Student: The target is an RNA polymerase sigma factor (Sigma-70 family) from Clostridium: MDKEIYSLIKKRSEKGMELLINEYAPLIKAIVKKHLYNFPQYHEECINDVYLKIWNNITSFDKEKNILKNWIAAIAKYRAIDYKRKYLKTLEHINVKLEM

The starting nanobody, numbered sequentially along its chain, is: QVQLVESGGGVVQPGRSLRLSCAASGSISSIKGVGWYRQAPGKQRELVASISIRYGITNYADSVKGRFTISRDNSKNTMYLQMNSLKPEDTAVYYCYASRRLFITEPRDDPDSYWGQGTQVTVSS

Computed backbone of the complex, before any changes:
């Protein structure tokens, strides 16, 4: 399955992304919910960004050094952490304005 | 054939909002992705936002992230672009776009693609 998903996405076949979504949506959702717990309103946007990052960056995956599941999980984790930092920073900026 | 009709354009002051609509008709069952492109005078047409119909996967240009939201009304075959905090650099003709492709990242002029006629958005004081 992972070899087929990788091969199809590398060939720019959208069927590869459909297979990836069907196989890995639960994993991606779980990772995003874990790391973006305090911002549930942004889970769907973050999950969508994960899919786009995978699609746009499949050539960065090195099958000789990593397995696809772990690479997907890393993308999901880093995207969720980036979203968390973005919206925590926004909250801190608003609080500074109110205190001034 | 797929027909796309835009509406909601106009002239607004900076900081204000507009909502664009795109109604789709015809043989739309094969359409997998829809979106908005824009073209300012003297510039190339650029993607603003897109959404996949089945999976809800969105894509936004960096210049509009956090300000613009694409959405769909499944019951009306209508797509929307909510444009908040408008800036003068958002001034352009906005085109509704539909594709048989899942991901929309570049404009295409081929049999898998359909374009609206465009609606003008002007942001000036």
């Amino acid at each position: 399955m992972d070899k087929e998903i990788y091969s199809l996405i590398k060939k720019r076949s959208e069927k590869g992304m459909e297979l990836l979504i069907n196989e890995y949506a639960p994993l991606i959702k779980a990772i995003v919910k874990k790391h973006l717990y305090n911002f549930p309103q942004y889970h769907e946007e973050c999950i969508n960004d994960v899919y786009l990052k995978i699609w746009n960056n499949i050539t960065s995956f090195d099958k000789e050094k990593n397995i696809l599941k772990n690479w997907i999980a890393a993308i999901a984790k880093y995207r969720a952490i980036d979203y968390k930092r973005k919206y925590l920073k926004t909250l801190e900026h608003i609080n500074v304005k109110l205190e001034m | 054939q797929v027909q796309l009709v835009e509406s909601g354009g106009g002239v607004v002051q900076p900081g204000r909002s507009l909502r664009l609509s795109c109604a789709a008709s015809g043989s739309i069952s094969s359409i997998k992705g829809v979106g908005w492109y824009r073209q300012a005078p003297g510039k190339q047409r650029e993607l603003v936002a897109s959404i996949s119909i089945r999976y809800g996967i969105t894509n936004y240009a960096d210049s509009v992230k956090g300000r613009f939201t694409i959405s769909r009304d499944n019951s009306k075959n209508t797509m929307y672009l909510q444009m908040n905090s408008l800036k003068p650099e958002d001034t352009a003709v906005y085109y509704c776009y539909a594709s048989r492709r899942l991901f929309i990242t570049e404009p295409r002029d081929d049999p898998d693609s359909y374009w609206g006629q465009g609606t003008q958005v002007t942001v000036s004081s």

Tutor: All structures and binding effects here are computed predictions, not measurements.

Student: What does Y55H+N59M+L102S do to the nanobody?

Tutor: In its CDR2, Y55 rests against target E18 and I21, and N59 against target L52. In CDR3, L102 contacts target E14 and makes a backbone hydrogen bond to it. The variant is a poorer predicted binder, so the starting design stays. Its placement is uncertain, leaving no contacts to explain the loss.

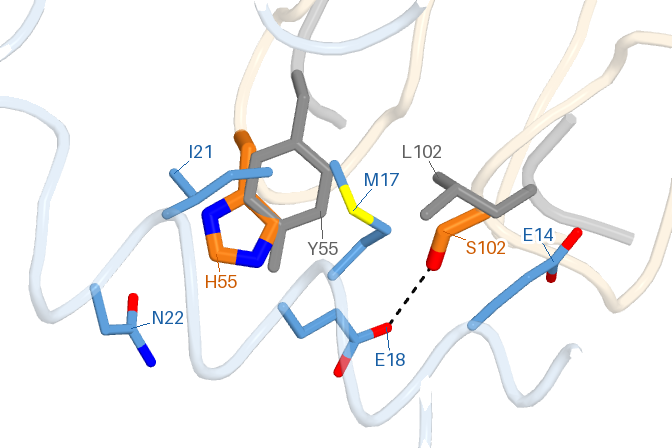
Y55H and L102S near target E14, E18 and I21, with old side chains gray, new ones orange and target residues blue. In every panel, a dashed line is a polar contact in that particular model; a bond that most other predictions lack is treated as absent in the text.

Student: What about T58F alone?

Tutor: T58, in CDR2, only grazes target N48 and L52. This change is expected to help, and joins the running best. F58 lies against target E45 and N48, with a backbone hydrogen bond to N48, so the ring probably covers helix surface that threonine cannot reach. Elsewhere, binder K32 gains a salt bridge to target E18 and binder F103 settles against target E14, while binder N59 loosens from target L52.

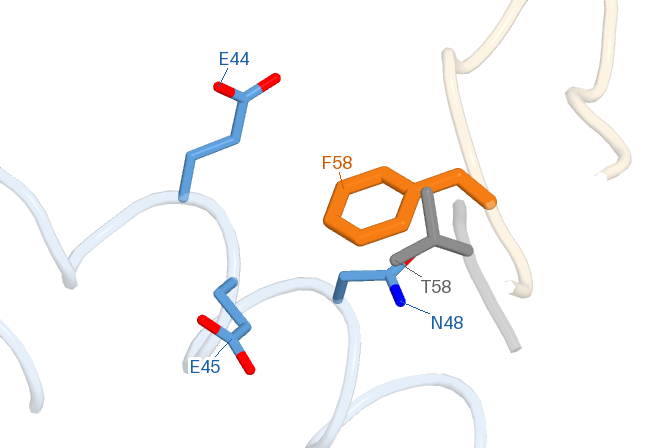
T58F beside target E44, E45 and N48.

Student: And Y55W+F58I+L102S?

Tutor: That replaces the tyrosine on target E18 and I21, the new ring on E45 and N48, and the leucine on E14. Binding is expected to be much weaker, and no reliable arrangement emerges. Tryptophan adds bulk while the other two remove nonpolar surface; either might matter.

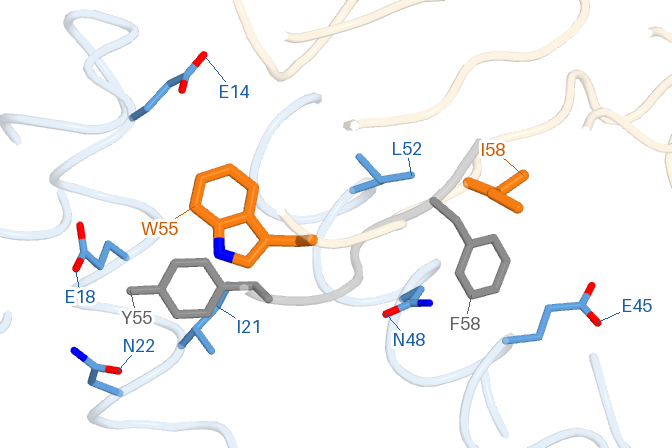
Y55W and F58I with target E18, I21, E45 and N48.

Student: How does G56H+F58M+N59V fare?

Tutor: In CDR2, G56 brushes target N48, F58 covers target E45 and N48, and N59 skims target L52. Together the changes are expected to hurt. The binding geometry is unresolved, though losing glycine's backbone freedom or the flat ring could plausibly unsettle the loop.

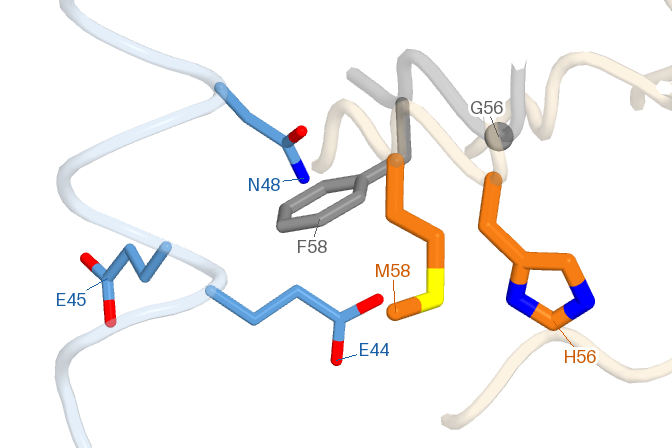
F58M and G56H near target E44, E45 and N48.

Student: What happens with just F103Y?

Tutor: F103, in CDR3, nestles among target E14, M17, L52 and W55, its backbone hydrogen-bonded to E14. Tyrosine gives a far poorer predicted binder that cannot be placed with confidence. Only a hydroxyl is added, which suggests that this largely hydrophobic patch lacks the room or a polar partner for it.

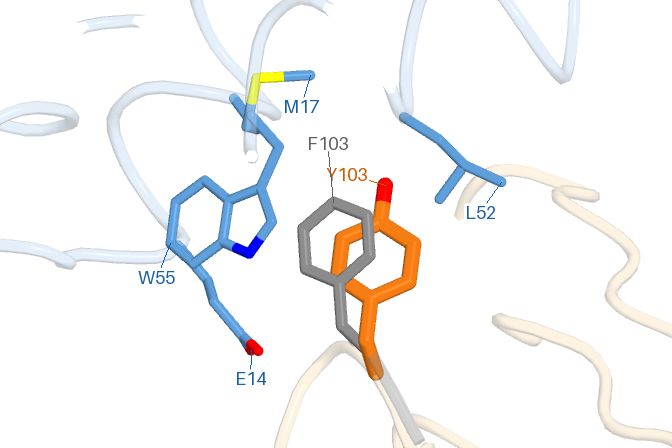
F103Y laid onto the earlier design's pose, with target E14, M17, L52 and W55.

Student: And in the combination R101F+L102I+F103Y?

Tutor: Binder R101 only just reaches target E14, L102 lies against it, and F103 occupies the patch I just described. This set is expected to hurt badly, with no dependable structure. The tyrosine could account for that by itself, so we learn little about its companions.

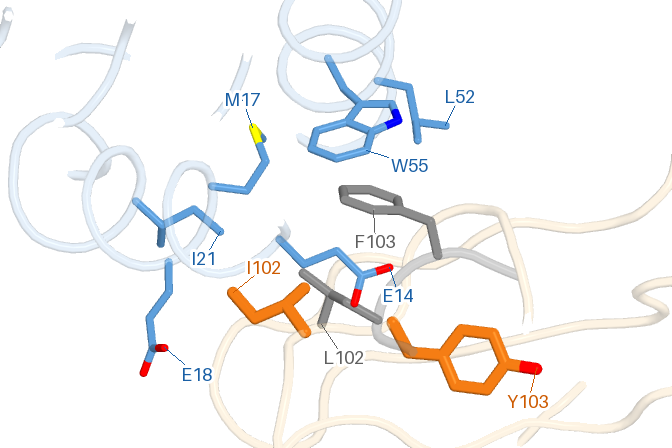
F103Y and L102I among target E14, M17, L52 and W55.

Student: What of Y55F+F58T+R101Y?

Tutor: It removes the hydroxyl from the ring on target E18 and I21, restores threonine by target N48, and replaces the arginine near target E14. The variant is expected to be a much weaker binder. Its contacts are uncertain; undoing the favorable T58F probably contributes.

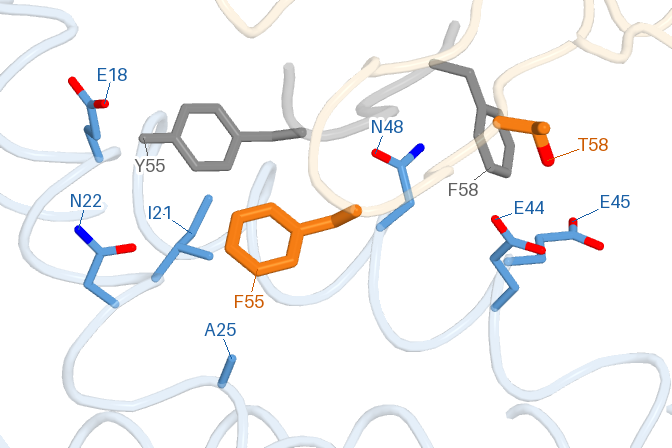
Y55F and F58T with target E18, I21, E45 and N48.

Student: What does I57L do?

Tutor: I57, in CDR2, leans on target L52 in the running best. Leucine makes a poorer predicted binder. It meets target Y51 instead, and since the two side chains are equal in size, the position of the branch seems to matter for the fit.

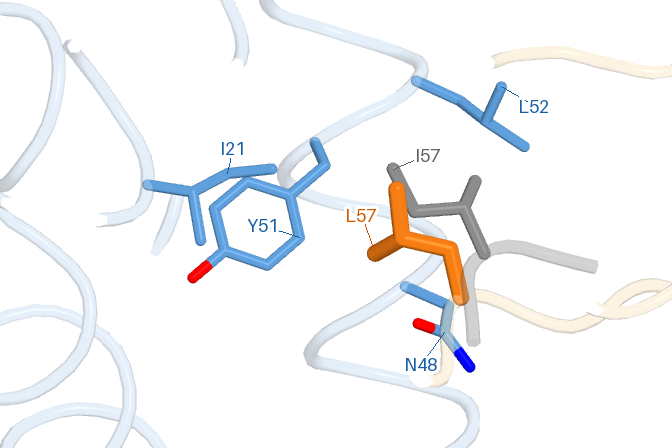
I57L beside target I21, N48, Y51 and L52.

Student: How about N59I+L102I+T105Q?

Tutor: N59 has only a glancing contact with target L52, L102 sits on target E14, and T105, in CDR3, has no consistent partner. This is a far better predicted binder and becomes the running best. I59 presses against target L52, I102 keeps its E14 contacts and adds target E18, and Q105 brushes target W55 and N56. Binder Y55 also gains a hydrogen bond to target E18. Matching the target's leucine with a hydrophobic side chain is a plausible benefit, but no change is isolated.

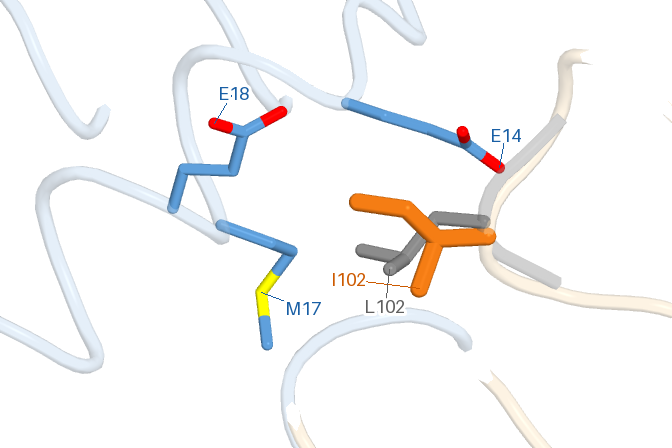
L102I with target E14, M17 and E18.

Student: From there, what does F58L+F103Y do?

Tutor: F58 still covers target E45 and N48, and F103 still contacts target E14, M17, L52 and W55. The pair is expected to hurt greatly, and the binder's position becomes unclear. That fits the earlier trouble with tyrosine at 103, so the cost of leucine at 58 is unknown.

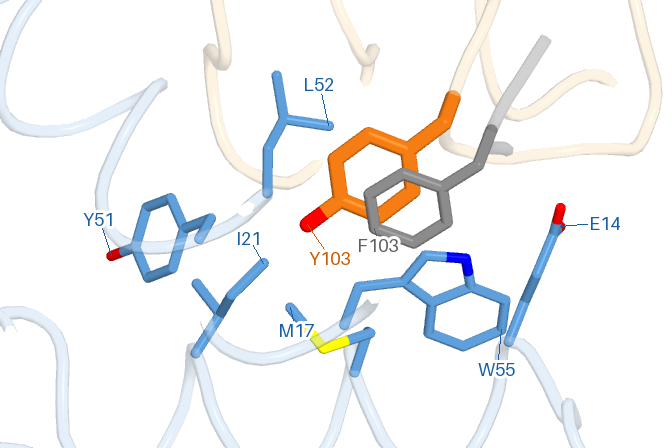
F103Y amid target E14, M17, L52 and W55.

Student: And R100H+I102L+F103L?

Tutor: In CDR3, R100 grazes target E14, I102 touches target E14 and E18, and F103 spans the hydrophobic patch. The result is expected to be a stronger binder, and all three changes carry forward. H100 has no steady partner, L102 contacts target E14 and M17, and L103 rests on target W55. Both backbone hydrogen bonds to E14 survive, though binder Y55 loses its bond to target E18. The contacts do not explain the gain.

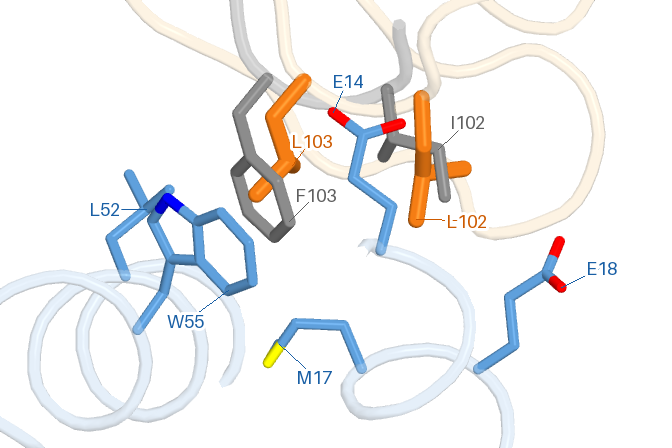
F103L and I102L near target E14, M17, L52 and W55.

Student: What about I59V+R101K?

Tutor: I59 lies on target L52, while R101 hardly reaches target E14. These changes are expected to help, giving a new running best. V59 keeps the L52 contact, and K101 now lies against E14. The smaller side chains may fit more easily while keeping their hydrophobic and positive characters, though either could be responsible.

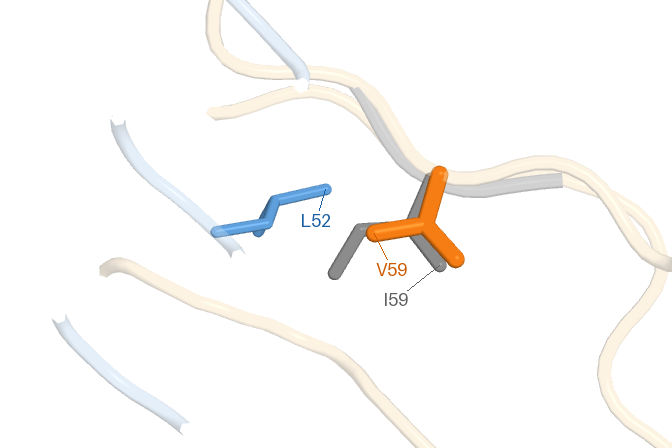
I59V beside target L52.

Student: How does K101F+L103F compare?

Tutor: K101 contacts target E14, and L103 touches target W55 while its backbone binds E14. The variant is a much poorer predicted binder. Yet F101 still meets E14, and F103 regains its broad contact with target E14, M17, L52 and W55. Losing a positive charge beside glutamate may be costly, though the changes are not separated. More contact need not mean better predicted binding.

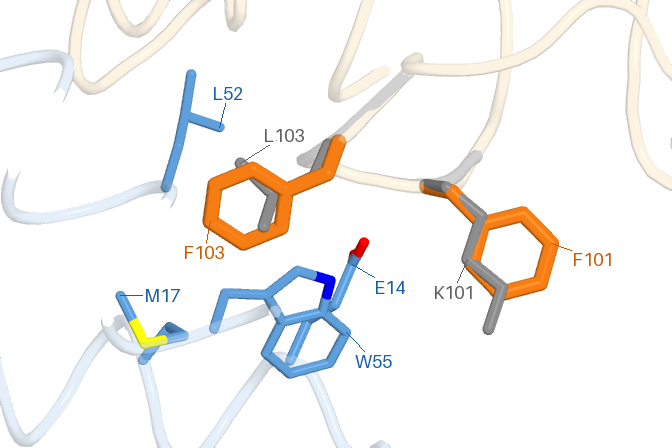
L103F and K101F with target E14, M17, L52 and W55.

Student: And Y55N+I57H+Q105H?

Tutor: In the running best, Y55 lies on target E18 and I21, I57 spans target Y51 and L52, and Q105 hydrogen-bonds to target N56. Much weaker binding is expected, with no trustworthy placement. More polar side chains at 55 and 57 probably suit those hydrophobic neighbors poorly.

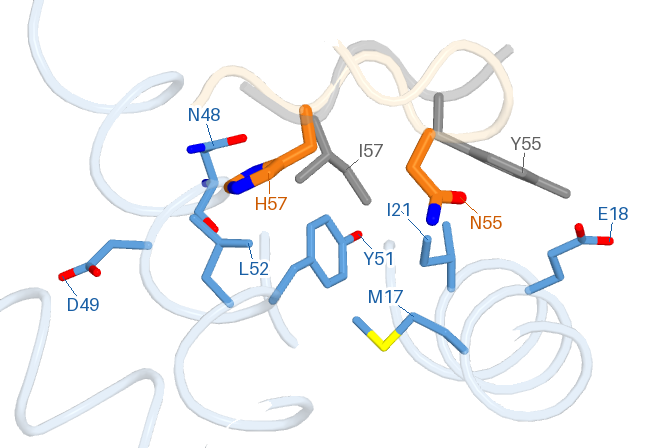
I57H and Y55N laid onto the earlier design's pose, near target E18, I21, Y51 and L52.

Student: What does Y55R+I57Q+F58Y give?

Tutor: Y55 and I57 have those same partners, and F58 covers target E44, E45 and N48. It gives a far poorer predicted binder whose contacts cannot be assigned. Arginine could in principle pair with target E18, but making all three positions more polar likely sacrifices nonpolar packing.

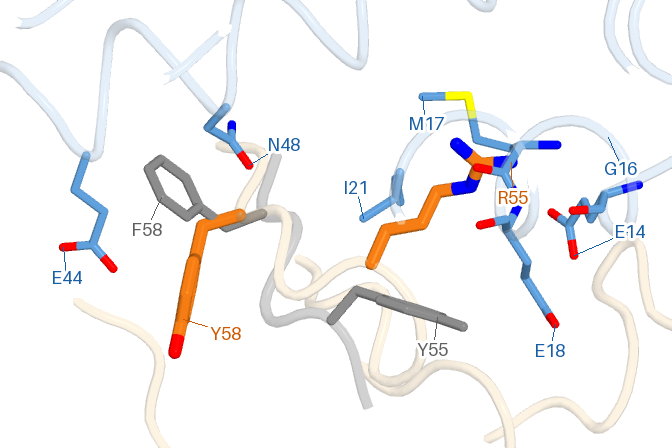
Y55R and F58Y laid onto the earlier design's pose, near target E18, I21, E44 and N48.

Student: What about K101R alone?

Tutor: K101 sits against target E14. Arginine is expected to make little difference, so lysine stays. R101 keeps the contact and adds a salt bridge to E14, whose benefit may be offset by the cost of shedding water and ordering a flexible side chain. This also hints that I59V drives the earlier gain from I59V+R101K.

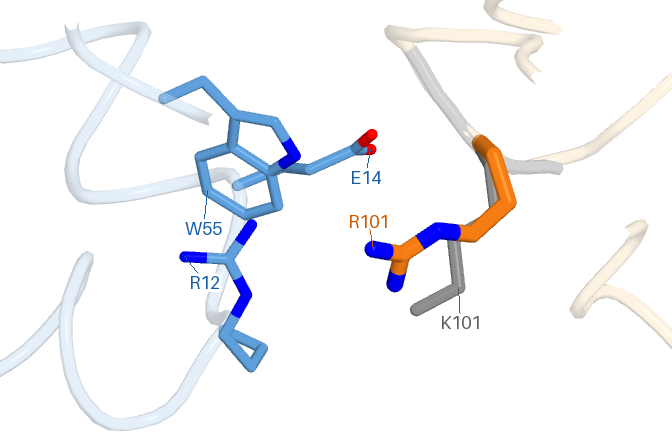
K101R with target R12, E14 and W55.

Student: And I57L+K101R+L102N?

Tutor: I57 touches target Y51 and L52, while K101 and L102 both meet target E14, L102 also through its backbone. The combination is expected to hurt severely, leaving the arrangement uncertain. Since K101R alone is about neutral, suspicion falls on I57L, unfavorable earlier, and on the polar asparagine at 102.

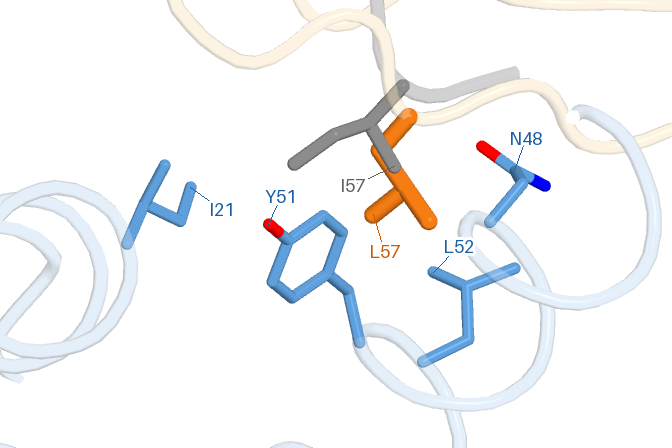
I57L laid onto the earlier design's pose, with target I21, N48, Y51 and L52.

Student: Which design is best overall?

Tutor: The one carrying T58F+N59V+R100H+R101K+F103L+T105Q, a far better predicted binder than the start, with a confidently modelled interface: QVQLVESGGGVVQPGRSLRLSCAASGSISSIKGVGWYRQAPGKQRELVASISIRYGIFVYADSVKGRFTISRDNSKNTMYLQMNSLKPEDTAVYYCYASHKLLIQEPRDDPDSYWGQGTQVTVSS

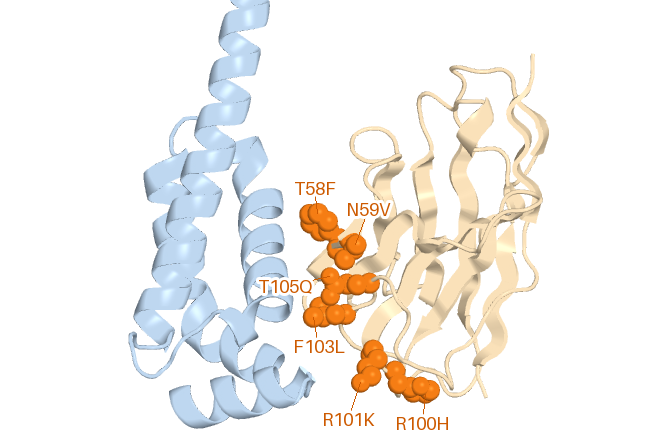
The whole final complex, with the target pale blue, the binder pale orange and side chains that differ from the start as orange spheres.

Student: So what does this target want from a binder?

Tutor: The predictions favor a largely hydrophobic CDR2 laid across its helices. That means phenylalanine at 58 over target E44, E45 and N48, with a backbone bond to N48; isoleucine at 57 on target Y51 and L52; and a compact branched residue, such as valine, at 59 on L52. Tyrosine at 55 covers target E18 and I21, though its replacements all come with other changes.

In CDR3, they favor aliphatic residues at 102 and 103, both bonded through the backbone to target E14, with leucine at 103 against target W55. Lysine or arginine suits 101 beside E14. Binder K32, in CDR1, pairs with target E18, and binder Q105 hydrogen-bonds to target N56.

The clearest things to avoid are tyrosine at 103 and leucine at 57, each predicted to hurt alone. Combined changes also argue, less firmly, against aromatics at 101, polar residues at 57 or 102, and giving up phenylalanine at 58.